# Mutations in a minibinder for a bacterial GNAT protein

The target was a bacterial acetyltransferase (GNAT) domain-containing protein.

Target sequence: MADKKDYEALFMEMHPGFFEREYIRSINEEWSYEEMILRLDEFDPDAYQKTFDSDISFGLFRGSPDELHAAVEQVIPDWVKLYDGKSRVYCGFVNGKIASFCMIEDMGEHLLEGQKIKIGGPGCVGTVPEYRNRGLGLVMVRDVTRILKEEGYDLSYIHYTGVAPWYAKLGYKTILKWNKHGIL

Starting binder sequence: GSSSSSEEDKAETREILRRFREAIEADDVDELQSILEYVRENMSPEVAEDVLGYLEKQGPDYDIRPP

Predicted structure:
Amino acid sequence: MADKKDYEALFMEMHPGFFEREYIRSINEEWSYEEMILRLDEFDPDAYQKTFDSDISFGLFRGSPDELHAAVEQVIPDWVKLYDGKSRVYCGFVNGKIASFCMIEDMGEHLLEGQKIKIGGPGCVGTVPEYRNRGLGLVMVRDVTRILKEEGYDLSYIHYTGVAPWYAKLGYKTILKWNKHGIL
Amino acid sequence: GSSSSSEEDKAETREILRRFREAIEADDVDELQSILEYVRENMSPEVAEDVLGYLEKQGPDYDIRPP
């Protein structure tokens, strides 16, 4: 079983120089964030069930980048440039309109406990304000986690979250906590 | 709430974050709304703006935007 030192090494490999970045050094010192993992061989996507009306669907986004960017801009304008087409995008839709979105990120191969592991994860997770309070976002993350499992990833990794209890509903577990001064 | 010391503001902020995490864990939308109202009514405008901005970014499934 990996320990805190193993996860710290993984974090530093995945995010070199993280605590020297200006945007990290400028955050409020009271903000703390968590890194979380889900071991995909232990993941059961059927353990979390939610049903929706027929006007709601989920899937890979294959539409116009302009449509996607308009939805992202309603949530966090700074993320528009991150939705640059290099990662697949998975969405929830209401009446065919983008309601929730995230990237399916490939985070590469890393050593953990002396074994080479393949890591992926949902990135830049958001729900358009009009469509919140319906549980679309968590189902979307479940679907992305299932896709990563089916594609042979070993871990699904959540970086930089302030809502760990939300991801925990799918079985994600916190491995590190940090603030602007470092790992806690 | 008083804004007489930064340590008091920090302590109140930590309590707000604890309440927020518990509300998310419980899927408690009413408590989320109560937290937003408390911050607006009891913290200085500068601190409230900062706290509310943080909370809004943490709720991808919940409508916790400031009114």

All the structures and binding outcomes here came from computer prediction, and none was measured.

Variant 1. We began with Asp61→Lys, taking the starting binder as the baseline, or best design so far. Asp61, in the binder's third helix, hydrogen-bonded to the target's Trp166 and the backbone of Asn133, Gly137 and Leu138. Relative to the baseline, the mutation was predicted to be highly detrimental to binding. Lys61 kept only a contact with Trp166. Backbone amides can cradle a carboxylate, and a long, positive side chain probably could not stand in for one.

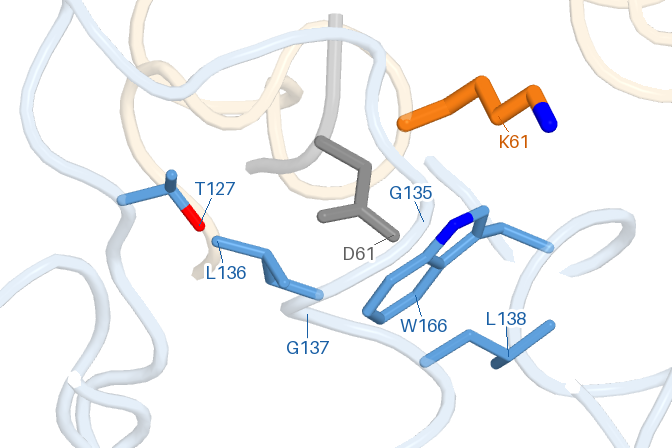
Asp61→Lys near the target's Gly137, Leu138 and Trp166, with the old side chain gray, the new one orange and target residues blue. The close-ups each come from a single predicted structure, whose polar contacts are dashed; the text goes by what most predictions agree on, which may be fewer bonds.

Variant 2. Next came Ser44→Gly + Asp61→Lys + Arg65→Val. Of these binder residues, Ser44 sat in a loop without lasting target contact, Asp61 made the bonds just described, and Arg65, in the tail, lay against the target's Pro129 near Arg132. The short version: likely much worse binding. Lys61 moved to the target's Val163, Val65 only grazed Arg132 and Asn133, and Gly44 stayed clear. Lys61 had been costly alone, so it could account for the loss.

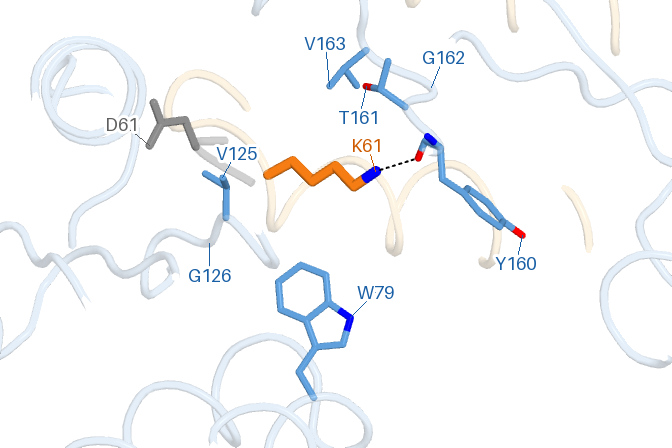
Asp61→Lys near the target's Val125, Thr161 and Val163, with the old binder overlaid on the new pose.

Variant 3. Arg65→Met, on its own, removed the binder's positive charge from beside the target's Arg132 and Pro129. This variant's predicted binding paralleled the baseline's, and we kept the baseline. Met65 merely brushed the target's Arg132 and Asn133, while the binder's Gln58 gained contact with Val163 and its Pro60 lost several contacts. Any relief from charge repulsion was apparently small or offset.

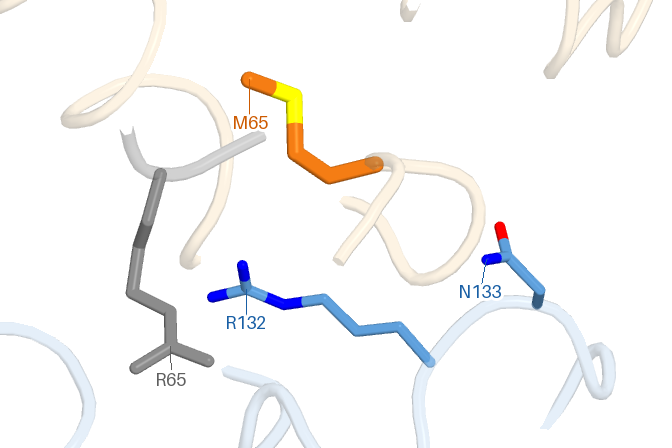
Arg65→Met near the target's Arg132 and Asn133, with the old binder overlaid on the new pose.

Variant 4. Here we had Lys10→Met + Arg14→Ala + Val29→Gln. In the binder's first helix, Lys10 and Arg14 formed salt bridges with the target's Glu29 and Glu30, respectively; Val29, in its second helix, skimmed the target's Asn133. This binder came out as a weaker predicted hit than the baseline. Both bridges vanished, and Gln29 remained marginal. Leaving the acidic loop unpaired was the likeliest cause, though no mutation was isolated.

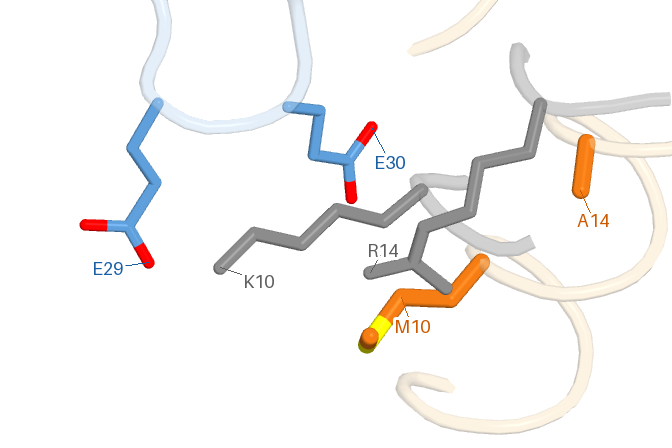
Lys10→Met + Arg14→Ala beside the target's Glu29 and Glu30.

Variant 5. The binder was then altered by Asp63→Lys, at a tail residue that rested against the target's Arg132 and bonded through its backbone to Asn133. Its modelled grip on the target loosened. Lys63 kept both interactions, so the contacts alone did not explain the result. Reversing the charge beside an arginine may have been unfavorable.

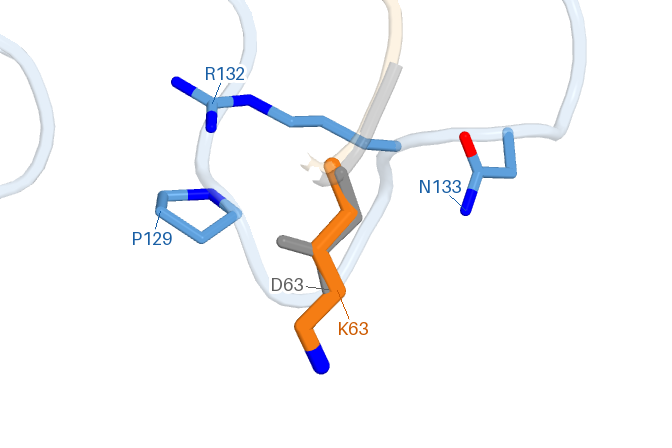
Asp63→Lys with the target's Pro129, Arg132 and Asn133.

Variant 6. Asp63→Gly removed that same side chain from beside the target's Arg132. The prediction placed it below the baseline. The backbone bond to the target's Asn133 survived, but this position no longer touched Arg132, and the binder's Arg65 left Pro129. Both replacements of Asp63 had removed a negative charge, suggesting that an acid was useful here; glycine may also have slackened the tail.

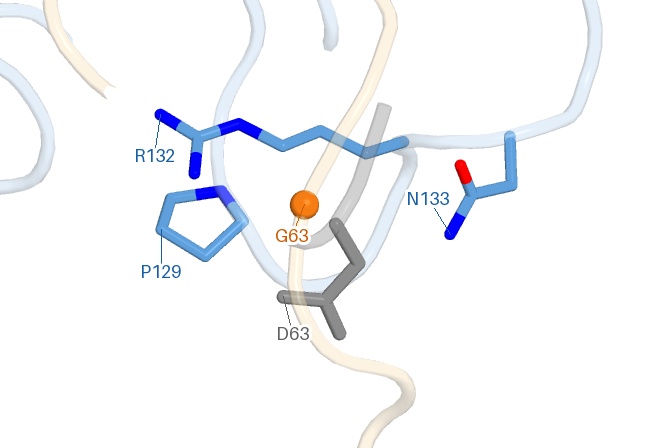
Asp63→Gly with the target's Pro129, Arg132 and Asn133.

Variant 7. With Tyr62→Glu, we changed a residue in the binder's third helix that leaned on the target's Trp166. The mutation was likely very harmful to binding compared with the baseline. Glu62 found no stable partner, the binder shifted, and its Gln58 and Pro60 lost bonds to the target's backbone at Gly162 and Thr127. A charged group was presumably a poor neighbor for the tryptophan ring.

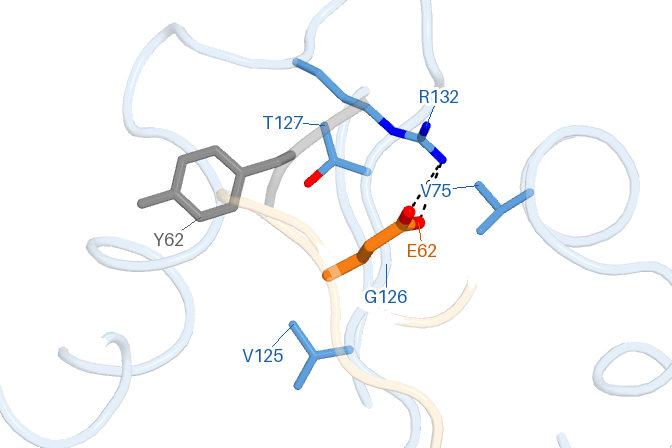
Tyr62→Glu near the target's Val125, Thr127 and Arg132, with the old binder overlaid on the new pose.

Variant 8. Tyr62→Arg put the opposite charge in place of the ring that touched the target's Trp166. In brief, binding was likely worse, though the drop was smaller than with glutamate. The pose moved again, and Arg62 landed against the target's Arg132, like charge beside like. Neither charged residue held on to Trp166, which hinted that this contact preferred a nonpolar partner.

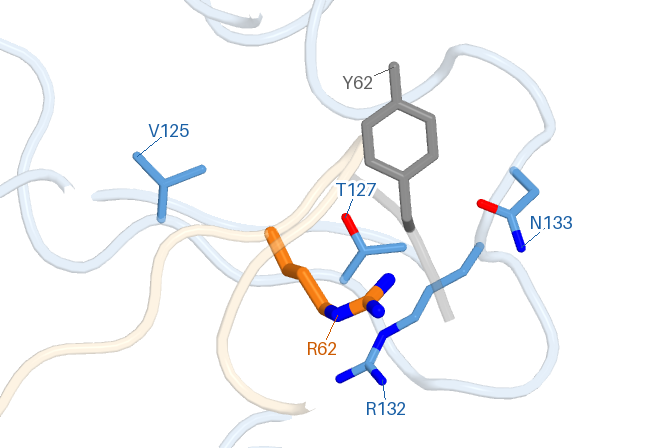
Tyr62→Arg near the target's Arg132 and Asn133, with the old binder overlaid on the new pose.

Variant 9. We moved on to Tyr54→Ile + Asp61→Asn + Arg65→Lys. The binder's Tyr54, in the third helix, nestled against the target's Trp31 and Tyr33 and bonded to the Ser32 backbone; Asp61 held the loop around Gly137, and Arg65 touched Pro129. The variant's predicted binding fell far short of the baseline's. No reliable pose emerged, so we could not read new contacts. Losing the ring, the carboxylate or both were plausible causes.

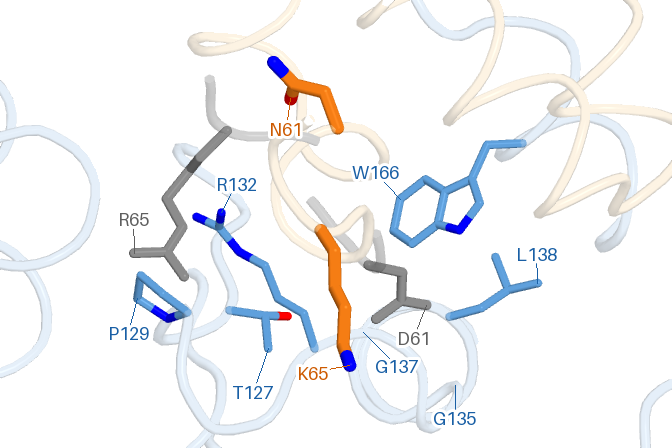
Asp61→Asn + Arg65→Lys near the target's Pro129, Arg132, Gly137 and Trp166, with the variant overlaid on the earlier pose.

Variant 10. Then came Arg21→Glu + Val29→Ala + Asp61→Pro. Arg21, in the binder's first helix, paired with the target's Glu34 and touched Pro165, while Val29 skimmed Asn133 and Asp61 held the loop backbone. This was a much weaker predicted hit than the baseline. In a shifted pose, Glu21 faced the like-charged Glu34, Ala29 remained peripheral, and Pro61 touched only the target's Trp166. Either the repulsion or the missing hydrogen bonds could have been responsible.

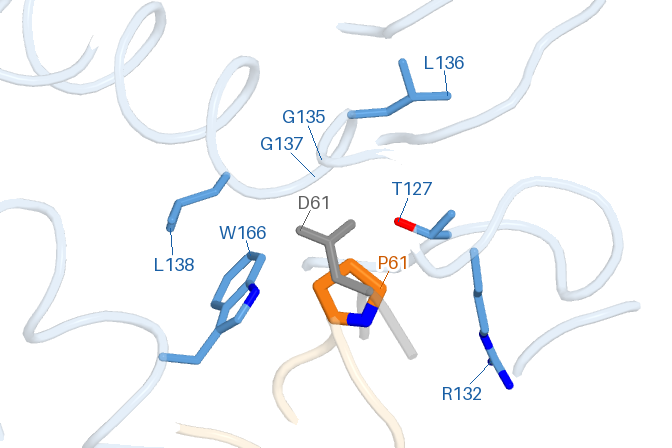
Asp61→Pro with the target's Gly135, Gly137, Leu138 and Trp166.

Variant 11. Arg65→Ser put a small polar residue where the binder's arginine had lain by the target's Pro129 and Arg132. The modelled grip tightened, and this variant became the baseline. Ser65 sat at a different site, against the target's Tyr160 and backbone-bonded to Trp79. The binder's Asp63 now bonded to the target's Val125, Thr161 and Tyr167, and its Asp61 to the backbone from Asn133 through Gly137. Since methionine had also removed the charge without benefit, serine's size or polarity probably helped the tail settle differently.

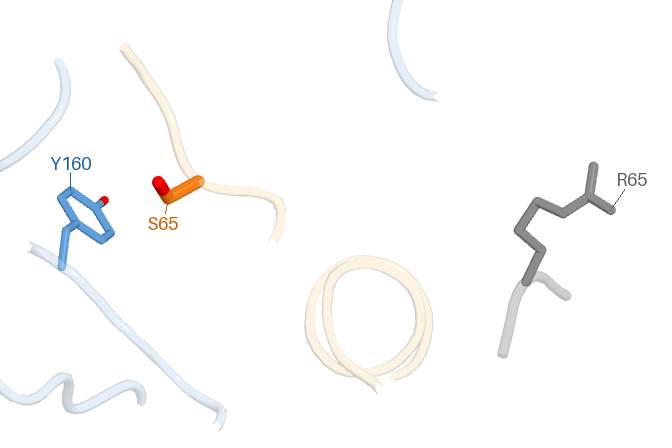
Arg65→Ser beside the target's Tyr160, with the old binder overlaid on the new pose.

Variant 12. On this baseline carrying Ser65, Gln58→Glu changed a third-helix residue that rested on the target's Gly162 and Val163. The prediction put it far below the baseline. There was no trustworthy pose to inspect. The two side chains have nearly the same shape, so the likely problem was placing a charge, or losing a hydrogen-bond donor, against an uncharged patch.

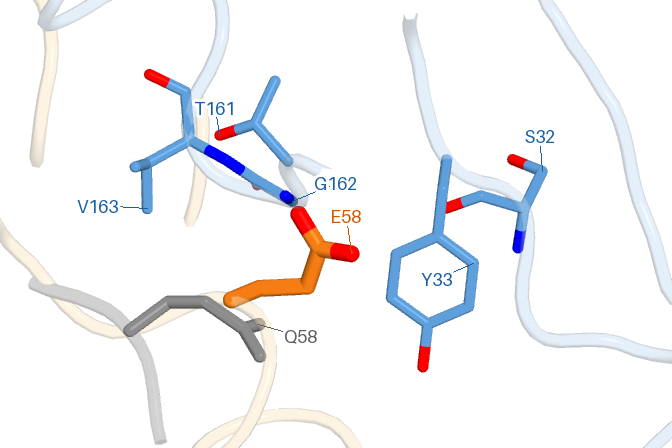
Gln58→Glu near the target's Tyr33, Gly162 and Val163, with the variant overlaid on the earlier pose.

Variant 13. Next was Glu25→Ala + Gln58→Glu + Asp61→Glu. The binder's Glu25, in the first helix, touched the target's Pro165 and bonded through its backbone to Lys169; Gln58 lay on Gly162 and Val163, and Asp61 held the Asn133 loop. The combination was expected to be strongly detrimental relative to the baseline. The pose shifted: Ala25 kept its backbone bond, Glu58 only grazed the target's Tyr33, and Glu61 moved to Val125, Thr161, Val163 and Tyr167. Glu58 alone could explain the loss, leaving the other mutations unjudged.

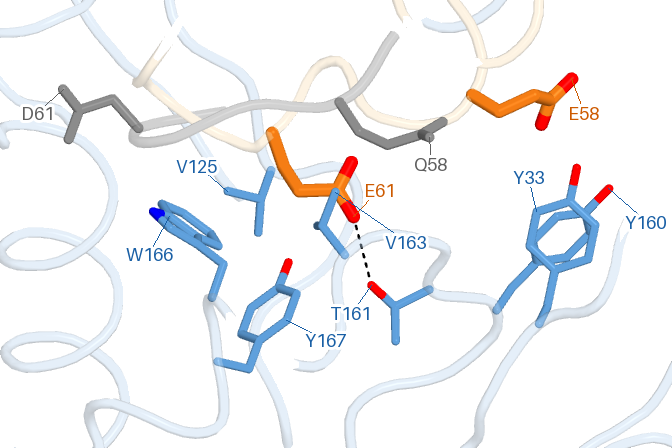
Gln58→Glu + Asp61→Glu near the target's Tyr33, Thr161, Val163 and Tyr167, with the old binder overlaid on the new pose.

Variant 14. Tyr54→Phe removed just the hydroxyl from the binder residue that met the target's Trp31, Tyr33 and Ser32 backbone. The upshot was likely worse binding. Phe54 retained both aromatic contacts, but the Ser32 bond went, the binder shifted, and its Asp61 lost contact with the target's Thr127 and a bond to Asn133. The hydroxyl may have helped steady this particular pose.

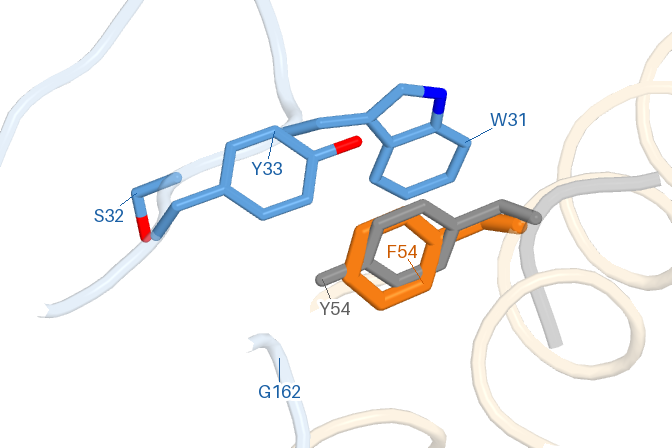
Tyr54→Phe with the target's Trp31, Ser32 and Tyr33.

Variant 15. Lys57→Phe + Gln58→Glu + Asp61→Glu all fell in the binder's third helix. Lys57 had no consistent partner, Gln58 touched the target's Gly162 and Val163, and Asp61 held the Asn133 loop. Predicted binding badly underperformed the baseline. In the shifted pose, Phe57 reached the target's Ile76, Glu58 bonded to the Gly162 backbone, and Glu61 again bonded to Thr161. These contacts looked reasonable and did not explain the drop, but Glu58 was again the suspect.

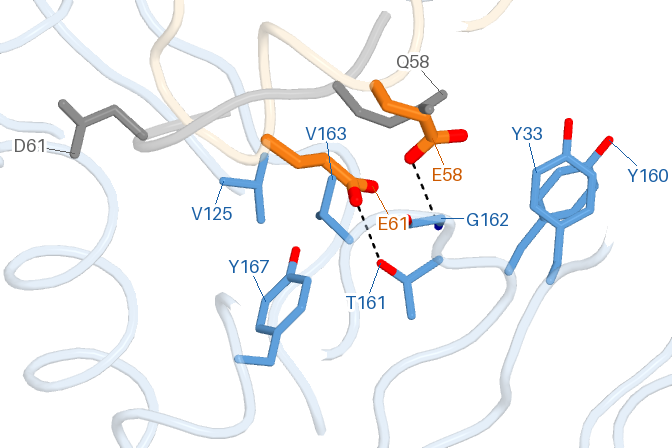
Gln58→Glu + Asp61→Glu near the target's Thr161, Gly162, Val163 and Tyr167, with the old binder overlaid on the new pose.

Variant 16. We then had Arg21→Ala + Asp61→Phe + Asp63→Lys. The binder's Arg21 paired with the target's Glu34, Asp61 held the Asn133 loop, and Asp63 bonded to Thr161 and Tyr167. The result was a far weaker predicted hit than the baseline. The binder could not be placed with confidence. Three polar anchors had gone together, probably too many, and we could not divide the blame.

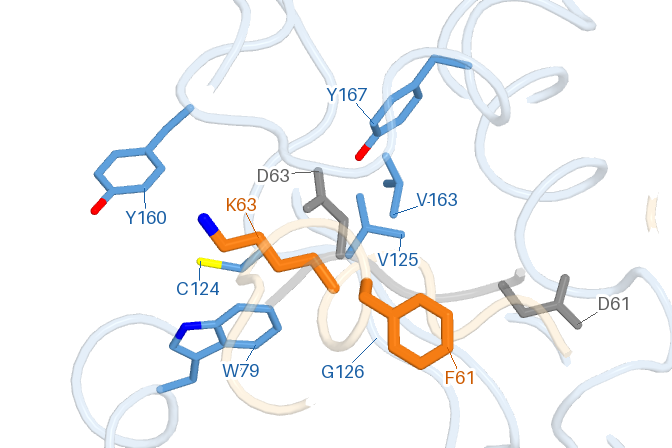
Asp61→Phe + Asp63→Lys near the target's Val125, Val163 and Tyr167, with the variant overlaid on the earlier pose.

Variant 17. The binder was altered by Pro60→Gly + Asp61→Glu + Tyr62→Ala, at the end of its third helix. Pro60 had brushed the target's Asn133 and Trp166, Asp61 held the Asn133 loop, and Tyr62 now lay on Gly126 and Arg132. The predicted grip tightened, making this the new baseline. In a shifted pose, Gly60 bonded backbone to backbone with the target's Thr127, Glu61 bonded to Thr161 and Tyr167, and Ala62 fitted against Val163 and Trp166. The binder's Asp63 took over the Asn133 loop, so the two acids had effectively traded sites. Its Glu56 also gained a salt bridge with the target's Arg132. Smaller neighbors may have allowed this arrangement, but no single mutation could be credited.

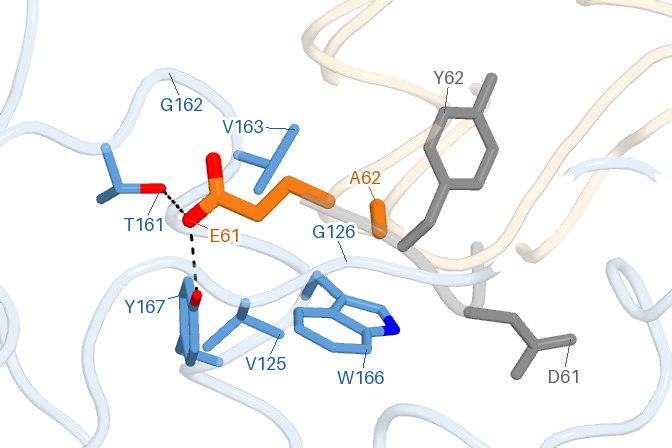
Asp61→Glu + Tyr62→Ala near the target's Thr161, Val163, Trp166 and Tyr167, with the old binder overlaid on the new pose.

The best design overall was variant 17, carrying Pro60→Gly + Asp61→Glu + Tyr62→Ala + Arg65→Ser. It was predicted to bind far better than the starting binder, with a confidently modelled interface.

Final binder sequence: GSSSSSEEDKAETREILRRFREAIEADDVDELQSILEYVRENMSPEVAEDVLGYLEKQGGEADISPP

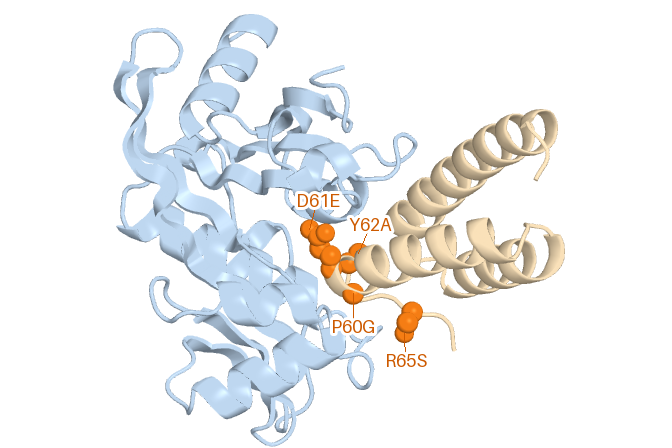
The final complex, with the target pale blue, the binder pale orange and side chains that differ from the start as orange spheres.

What did this target want? Above all, the predictions favored an acid on the binder against the backbone of the target's Asn133 to Gly137 loop, supplied first by Asp61 and finally by Asp63. Both improved designs also put a second acid by the target's Thr161 and Tyr167. Around these, they favored serine at binder position 65 and, as a set with Glu61, glycine at 60 and alanine at 62.

Further along the binder, the predictions favored neutral Gln58 at the target's Gly162 and Val163, and Tyr54 against Trp31 and Tyr33, although the tyrosine's bond to Ser32 was absent from the final pose. The best design kept basic Lys10, Arg14 and Arg21 opposite the target's Glu29, Glu30 and Glu34, positions that were only ever changed in combinations. The binder's nonpolar Leu17, Phe20, Ile24 and Val51 covered the target's Trp31, Val163, Pro165 and Trp166, but went untested.

The predictions argued against glutamate at binder position 58, glutamate or arginine at 62, giving up the acid at 61 or 63, and stripping the first helix of the positive charges that faced the target's glutamates.